Mutating a minibinder against the copper resistance operon regulatory protein

The target is the copper resistance operon regulatory protein from Methylacidiphilum.

Target sequence, possibly one domain of the protein: MSQKTINRPLTIGKVANMAGVGVETIRFYERKGLLPKPARSLTGYRLYDQNALKTISFIKRAKELGLSLNEIKELLFLPKEGSCQRVLQKVMLKIEDLEKRIKDLRRIKESLETLANSCQKNRNEEPCPILSALEDHET

Starting minibinder sequence: NRRRRIRRAIFRLAKALYSFYYPDDPIAAALDDDDDEDMALFVAFVADHGFGGRGRELYRLYRAAL

Here is the predicted structure of the unmutated complex.
């Protein structure tokens, strides 16, 4: 029994518009295996269906939760049933990684604050501490 | 050529921006800075990701160097 009749084919431009992403992003997902290769029309252009939209929406929401491309790809291939503990384990590891990243980001932020304070106190211009720190690698 | 060097530099910045938030991502690590399609598509993906507008600025610069 075929289910083909429930989906109207969509062009890549229409999918991009409906999903709120750029056409190039859809092509990127296909290239990296997050989205399967689409069917082709009789004239050869890509045709997408509602499953493609669902997958792209899943990717967008997972991105908003801070998941990397590879983490998203791994989730896309998990069965919907029986995977809850595996998903929880990945989320808990992500939380731990995020805590480490927050500490690193705070350290970077404090360094930038120190540089910015130096720049404000040194209104005499040259050399700007921020520019001096960045210019060390001109070669 | 000069434009290609600029595009490669912008791609590397996009990769660094992404990797700052998502370290050790094998998909990002495998991106090839000698593959024009990897470069163009990834920079566009970073623009859509919304790093506070920084991704969109990198994409704009990349397009200007085509």
């Amino acid at each position: 029994m075929s289910q083909k009749t429930i989906n109207r084919p969509l062009t890549i431009g229409k999918v991009a518009n409906m999903a709120g992403v750029g056409v190039e992003t859809i092509r990127f997902y296909e290239r990296k295996g997050l989205l399967p290769k689409p069917a082709r029309s009789l004239t050869g252009y890509r045709l997408y269906d509602q499953n493609a939209l669902k997958t792209i929406s899943f990717i967008k929401r997972a991105k908003e939760l801070g998941l990397s491309l590879n983490e998203i790809k791994e989730l896309l291939f998990l069965p919907k049933e029986g995977s809850c503990q595996r998903v929880l384990q990945k989320v808990m590891l992500k939380i731990e990684d995020l805590e480490k990243r927050i500490k690193d980001l705070r350290r970077i932020k404090e360094s930038l604050e120190t540089l910015a304070n130096s720049c404000q106190k040194n209104r005499n211009e040259e050399p700007c501490p921020i520019l001096s720190a960045l210019e060390d690698h001109e070669t | 050529n000069r434009r290609r060097r600029i595009r490669r530099a912008i791609f590397r910045l996009a990769k660094a921006l992404y990797s700052f938030y998502y370290p050790d991502d094998p998909i990002a690590a495998a991106l090839d800075d000698d593959d024009d399609e990897d470069m163009a598509l990834f920079v566009a993906f970073v623009a859509d990701h919304g790093f506070g507008g920084r991704g969109r600025e990198l994409y704009r610069l990349y397009r200007a160097a085509l």

All structures and binding effects here are computed, and it would take experiments to confirm them.

Round 1. What does Asp25Val/Leu31Tyr do to the starting binder, our first template?

Result: The pair is predicted to destabilize the complex greatly, so the template stays. Both positions lie in binder loops. Asp25 rests against the target's Ser68 and hydrogen bonds to the backbone of its Leu69 and Asn70, while Leu31 touches the target's Phe28. A valine side chain cannot make those bonds, and tyrosine needs more room than leucine. The variant cannot be placed reliably on the target, so either mutation could be responsible.

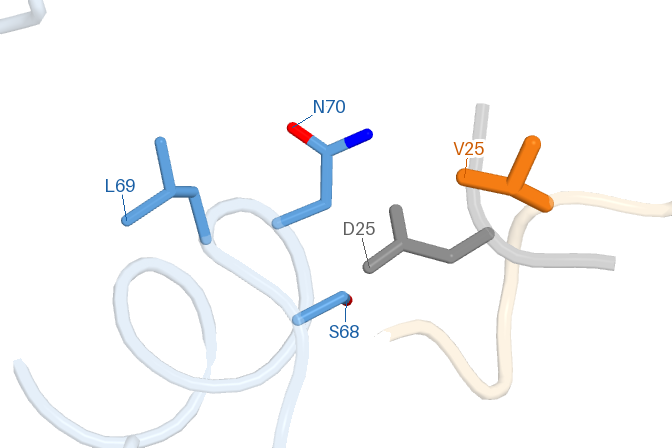
Asp25Val beside target Ser68, Leu69 and Asn70, with the old side chain gray, the new one orange and the target's residues blue. The close-ups each come from a single predicted structure, whose polar contacts are dashed; the text counts only contacts that most of the models share.

Round 2. How does Asp38Ile/Leu41Phe, in the binder's third helix, fare?

Result: A large destabilization is predicted, and neither mutation is kept. Binder Asp38 forms salt bridges with the target's Arg31 and Lys32, and binder Leu41 lies against Glu24, Arg27 and Phe28 on the target. Isoleucine removes a negative charge facing basic residues, while phenylalanine adds bulk. Both are plausible costs, but the variant's position is too uncertain to show new contacts.

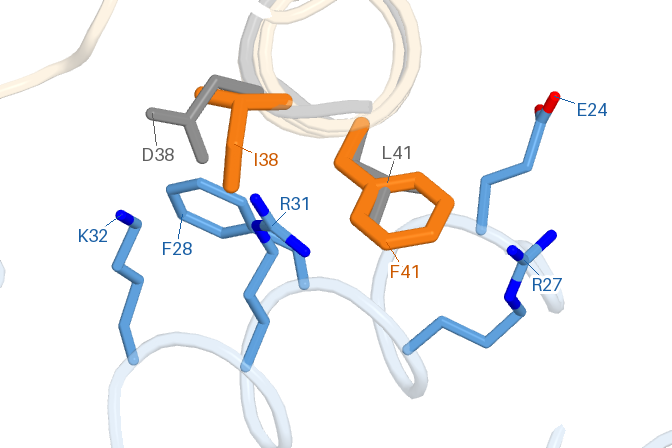
Asp38Ile/Leu41Phe overlaid on the template's pose, with target Glu24, Arg27, Phe28, Arg31 and Lys32.

Round 3. What happens with Phe45Met, further along that helix?

Result: This mutation is predicted to stabilize the complex, and it joins the template. Phenylalanine contacts the target's Phe28, Tyr29, Lys63 and Leu69, whereas methionine settles against the target's Thr25 and Phe28. A slimmer, flexible hydrophobic chain may fit this surface more comfortably than a rigid ring, though the contacts alone do not explain the gain.

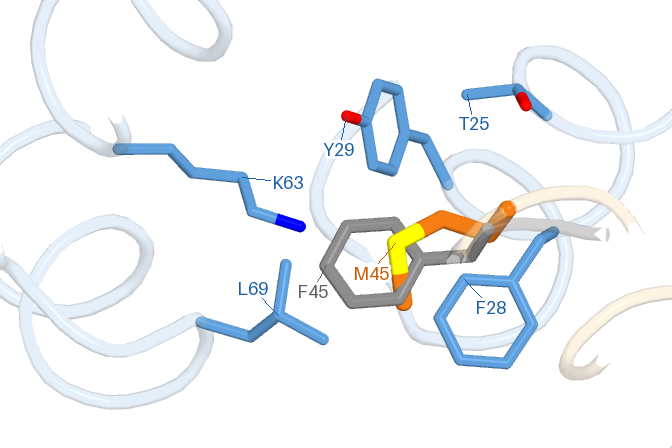
Phe45Met among target Thr25, Phe28, Tyr29, Lys63 and Leu69.

Round 4. What comes of Asp38Glu/His49Trp, also in the third helix?

Result: Together they are predicted to stabilize the complex greatly, and both are carried forward alongside Met45. Glu38 preserves the salt bridges to target Arg31 and Lys32, and its longer chain also leans on that lysine. Histidine at binder position 49 touches and hydrogen bonds to target Lys63. Tryptophan stays against Lys63, reaches the target's Leu69 and Ile72, and hydrogen bonds to its Tyr29 instead.

Elsewhere, binder Tyr22 loses a hydrogen bond to the target's Lys63 backbone, and binder Glu37 loses its packing against target Arg31. Tryptophan's broad ring and NH group seem well suited to a hydrophobic patch with a polar edge, but this round cannot divide the credit between the mutations.

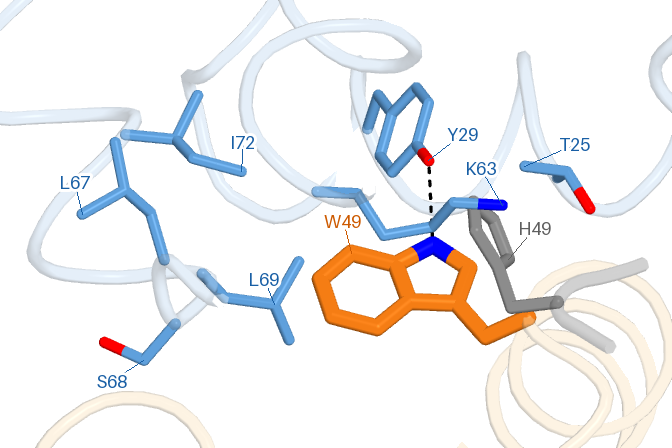
His49Trp with target residues including Tyr29, Lys63, Leu69 and Ile72.

Round 5. How does the template respond to Ile27Ser/Asp48Tyr?

Result: The complex is predicted to be strongly destabilized, and the pair is dropped. Ile27, in the binder's second helix, contacts the target's Lys32, Leu69, Asn70 and Lys73, of which the small, polar serine reaches only Leu69. Asp48, in the third helix, touches target Val21 and hydrogen bonds to the target's Thr25 and Gly22 backbone. Tyrosine lies against target Val21, Thr25 and Lys63 without those bonds. Binder Pro23, Pro26 and Glu38 also lose packing, so the cost may be spread across the interface.

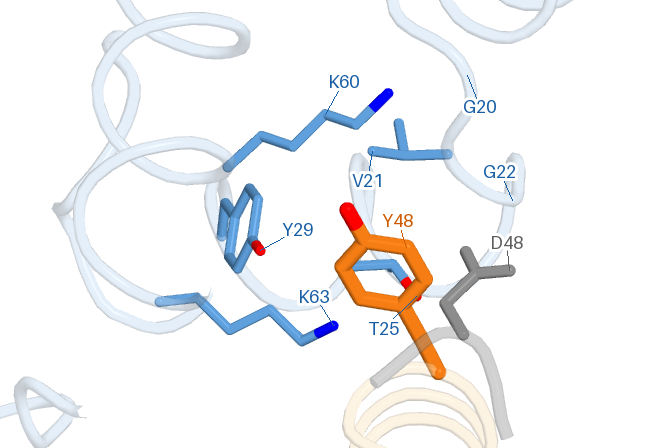
Asp48Tyr near target Val21, Gly22, Thr25 and Lys63.

Round 6. What is the effect of Tyr18His/Met45Arg?

Result: These mutations are predicted to destabilize the complex severely, leaving the template as it is. Tyr18, in the binder's first helix, sits against target Leu69 and hydrogen bonds to its backbone. Histidine may be too short to do the same, and arginine brings a charge to where Met45 meets the target's Thr25 and Phe28. With no dependable bound structure for the variant, both explanations remain guesses.

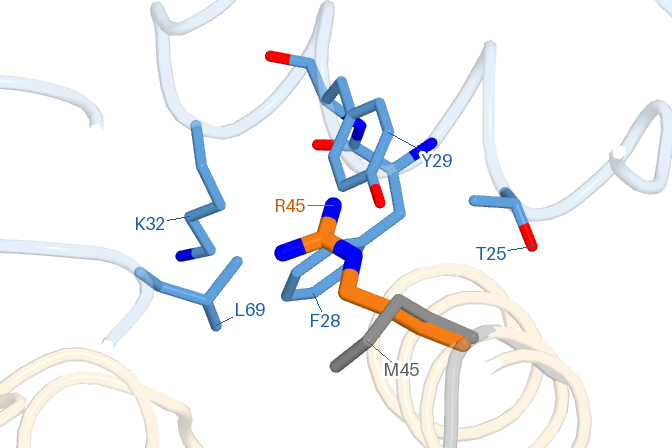
Met45Arg superimposed on the template's pose, with target Thr25, Phe28, Tyr29, Lys32 and Leu69.

Round 7. What does Asp48His do?

Result: It is predicted to destabilize the complex and is not adopted. Histidine touches the target's Val21 and Thr25 but lacks aspartate's hydrogen bonds to Thr25 and the Gly22 backbone. Binder Met45 also slips away from target Thr25. This suggests that a compact hydrogen bond acceptor is worth more here than surface contact alone.

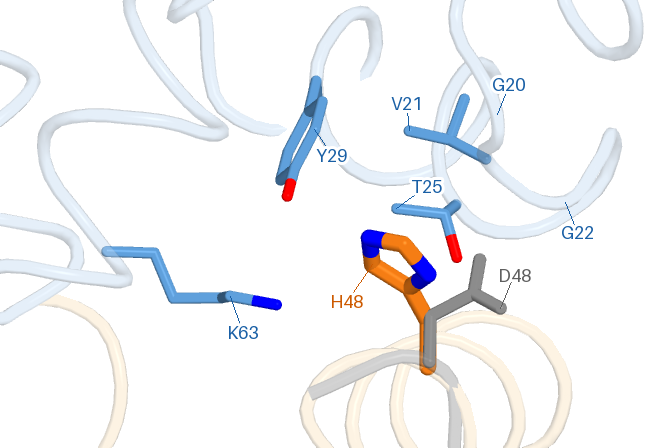
Asp48His with target residues including Val21, Gly22 and Thr25.

Round 8. How does Phe20Trp, in the binder's first helix, turn out?

Result: Predicted stability is essentially unchanged, and the template keeps Phe20. In the current template, that phenylalanine only grazes target Arg101. Tryptophan brushes the target's Arg101 and Leu105 just as lightly, so the larger ring probably has little to work with.

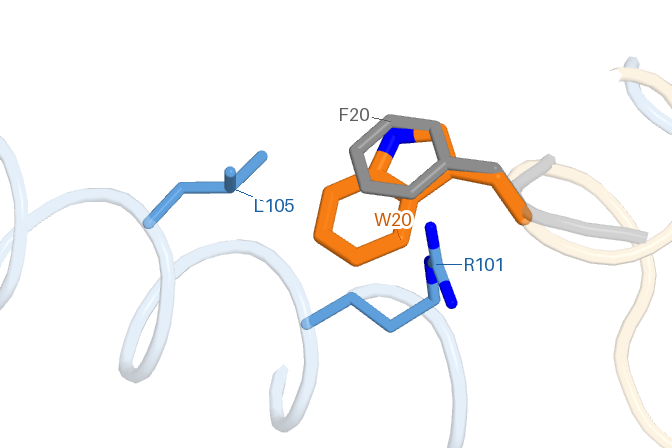
Phe20Trp beside target Arg101 and Leu105.

Round 9. What follows from Asp48Pro?

Result: Proline is predicted to destabilize the complex greatly, so Asp48 stays. The contacts with target Val21, Gly22 and Thr25 give way to a faint touch on target Lys63. Binder Trp49 also loses its hydrogen bond to target Tyr29 and its contact with Ile72, although binder Glu37 and Met45 gain some packing. Proline lacks a backbone NH and may distort the helix, which would explain why its neighbor suffers too.

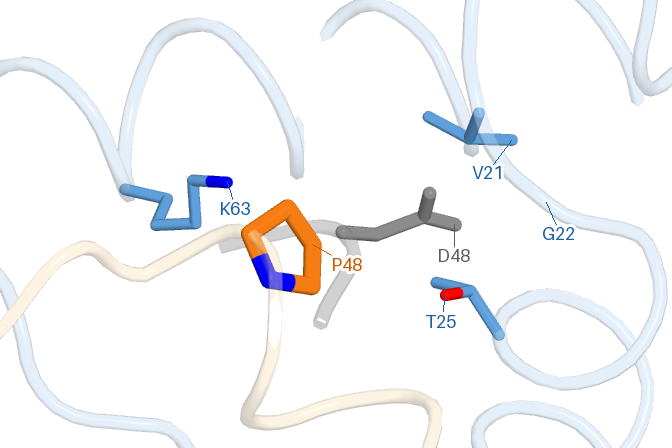
Asp48Pro with target Val21, Gly22, Thr25 and Lys63.

Round 10. What about Asp25Trp, in the loop after the binder's first helix?

Result: The prediction is a strongly destabilized complex, and the mutation is discarded. Tryptophan finds no lasting contact to replace aspartate's hold on target Ser68, Leu69 and Asn70. Binder Asp24 and Ala30 gain hydrogen bonds to target Ser68 and Lys32, respectively, but binder Ile27 loses touch with the target's Lys32 and Lys73. A small carboxylate can accept bonds from backbone NH groups, a job the bulky ring appears unable to take over.

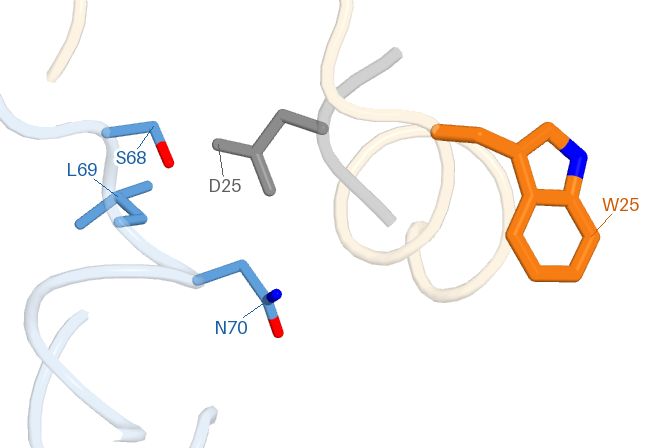
Asp25Trp next to target Ser68, Leu69 and Asn70.

Round 11. How does Trp49Glu compare with the template?

Result: Glutamate is predicted to destabilize the complex by a wide margin, and Trp49 remains. The new side chain touches target Lys63 and forms a salt bridge with it, but gives up the target's Tyr29, Leu69 and Ile72. Binder Pro23, Ile27 and Glu38 lose some packing as well. Pairing charges apparently cannot repay the loss of tryptophan's hydrophobic cover and hydrogen bond.

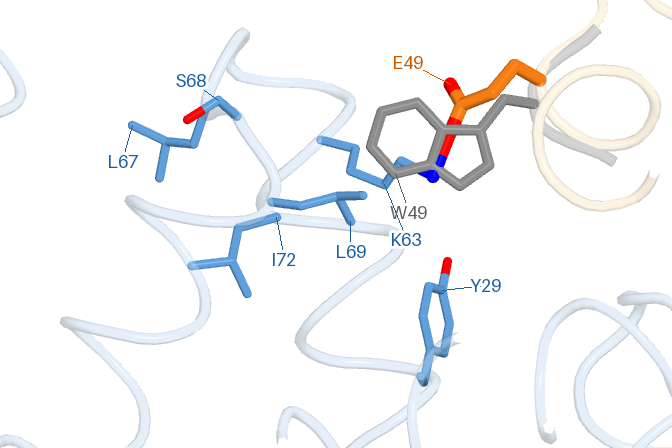
Trp49Glu among target Tyr29, Lys63, Leu69 and Ile72.

Round 12. What happens with Tyr18Val/Asp25Leu?

Result: A large destabilization of the complex is predicted, and the template stands. Both original binder residues hydrogen bond to the target's backbone at Leu69, with Asp25 also reaching that of Asn70. Valine and leucine have no side-chain groups for such bonds. That is a likely cause, although no trustworthy binding arrangement emerges to check it against.

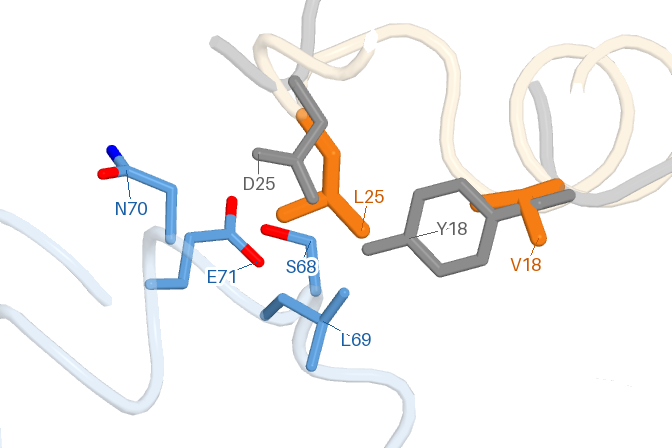
Tyr18Val/Asp25Leu overlaid on the template's pose, with target Ser68, Leu69, Asn70 and Glu71.

Round 13. Where does Leu31Phe/Asp48Ala leave the design?

Result: The pair is predicted to destabilize the complex sharply and is set aside. Phenylalanine enlarges the binder loop residue facing target Phe28, while alanine removes the group that bonds to target Gly22 and Thr25. Losing those bonds would fit the other mutations at position 48. However, the variant's placement is uncertain, and Phe31 may share the blame.

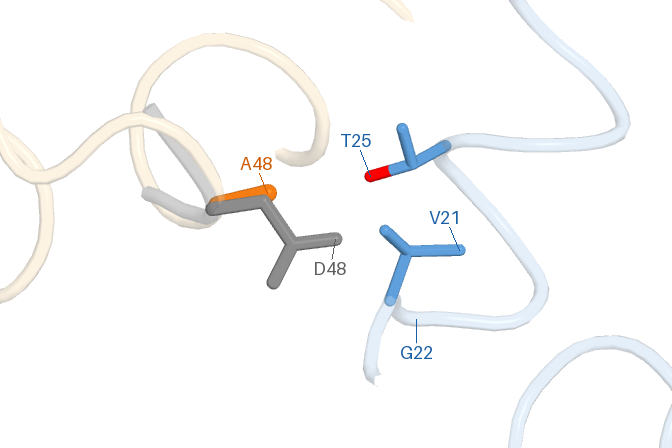
Asp48Ala superimposed on the template's pose, beside target Val21, Gly22 and Thr25.

Round 14. What is the effect of the loop mutation Tyr22Leu?

Result: The complex is predicted to be about as stable as before, and Tyr22 is retained. Tyrosine lies along the target's Gly66, Leu67 and Ser68, while leucine meets only Ser68. Binder Glu38 also stops leaning on target Lys32. The ring's wider reach over this target loop seems to add little.

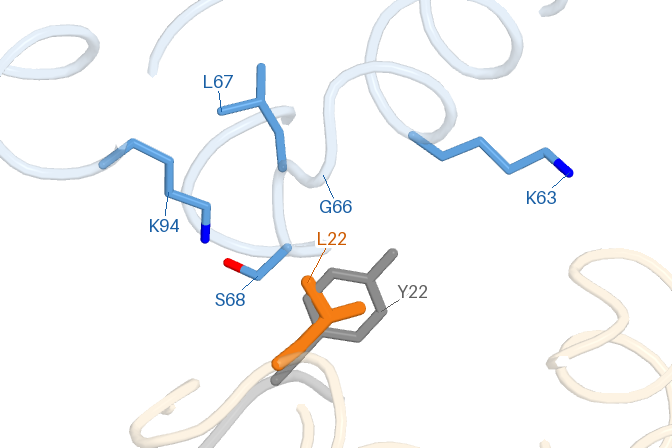
Tyr22Leu with target residues including Gly66, Leu67 and Ser68.

Round 15. How does Tyr18Asn fare?

Result: This mutation is predicted to destabilize the complex greatly and is not kept. Tyrosine's packing and backbone hydrogen bond at target Leu69 disappear, and asparagine makes no persistent contact. Since asparagine can form hydrogen bonds, the likely problem is its short reach and missing ring.

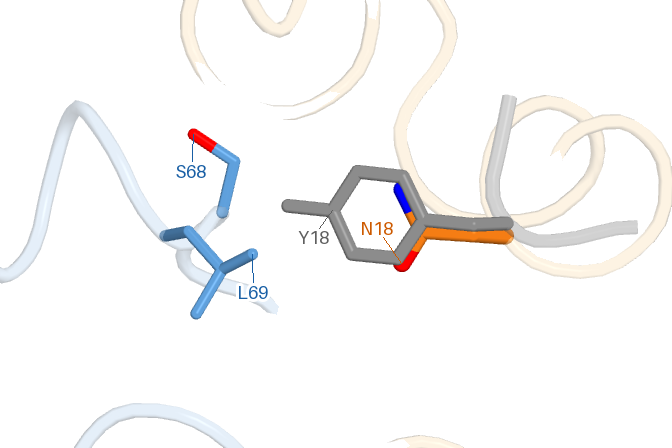
Tyr18Asn beside target Ser68 and Leu69.

Round 16. What comes of Tyr22Trp/Leu41Trp?

Result: The predicted effect on stability is neutral, so the template is unchanged. Trp22 keeps tyrosine's contacts and adds a hydrogen bond to the target's Gly66 backbone. Trp41 keeps leucine's and adds target Arg31. Binder Ala44 and Met45 gain contacts too, but binder Asp25 loses its bond to the target's Leu69 backbone, and binder Glu37 its salt bridge to target Arg27. The gains and losses may simply cancel.

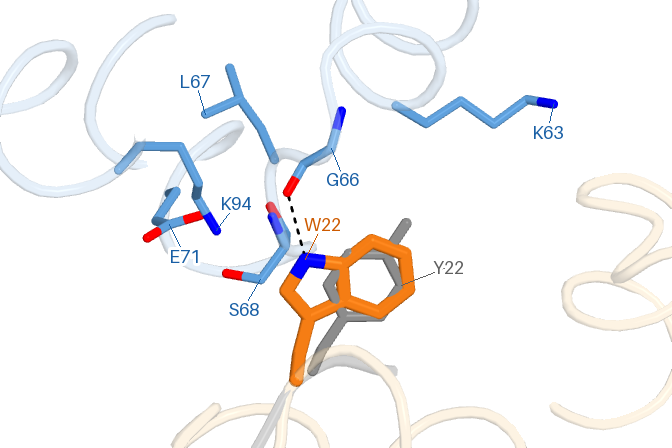
Tyr22Trp near target Lys63, Gly66, Leu67 and Ser68.

Round 17. What does Trp49Gln do?

Result: Glutamine is predicted to destabilize the complex strongly, so tryptophan stays. Only the contact with target Lys63 survives at this position, while those with the target's Tyr29, Leu69 and Ile72 go. Binder Tyr22 regains its bond to the target's Lys63 backbone, and binder Ile27 loses target Lys73. Since neutral glutamine and charged glutamate both fare poorly, the missing indole ring is the likelier explanation than charge.

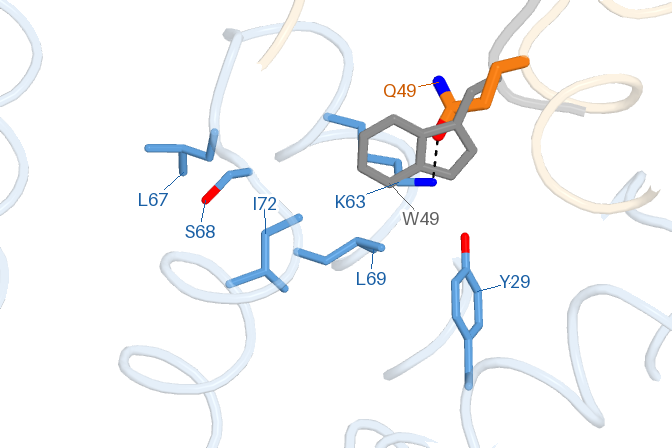
Trp49Gln with target Tyr29, Lys63, Leu69 and Ile72.

The best design overall is Asp38Glu/Phe45Met/His49Trp. Relative to the start, these mutations are predicted to stabilize the complex greatly, and the interface is modelled with confidence.

Final sequence: NRRRRIRRAIFRLAKALYSFYYPDDPIAAALDDDDDEEMALFVAMVADWGFGGRGRELYRLYRAAL

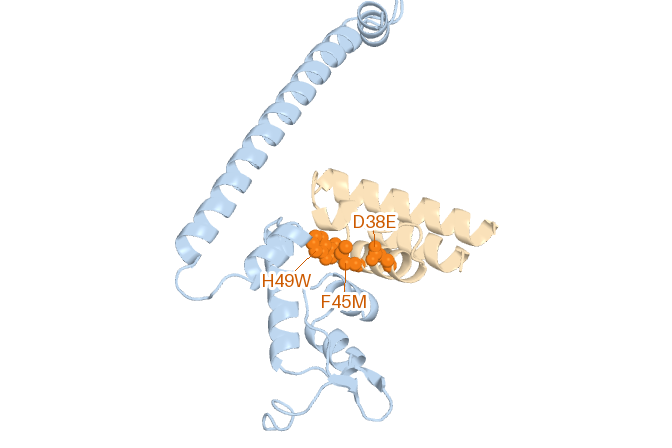
The whole final complex, with the target pale blue, the binder pale orange and the side chains changed by Asp38Glu/Phe45Met/His49Trp as orange spheres.

So what does this target want from a binder? The predictions favor side chains that hydrogen bond to its backbone: a long-reaching tyrosine at binder position 18 for target Leu69, an aspartate at 25 for target Leu69 and Asn70, and another at 48 for target Gly22, with a further bond to Thr25. Every replacement tried singly at these positions is predicted to destabilize the complex.

Along the binder's third helix, they favor a flexible methionine at 45 against target Thr25 and Phe28, and a tryptophan at 49 spanning target Tyr29, Lys63, Leu69 and Ile72. An acid at binder position 38 suits the target's Arg31 and Lys32, and binder Ile27 appears to supply useful packing, though neither position is tested alone.

The predictions argue against trading the key aspartates for hydrophobic or aromatic residues, putting proline at 48, or shrinking Tyr18 or Trp49 to smaller polar side chains. Binder positions 20 and 22 look tolerant, as does 41 when it and 22 both become tryptophan, but those larger rings bring no clear predicted gain.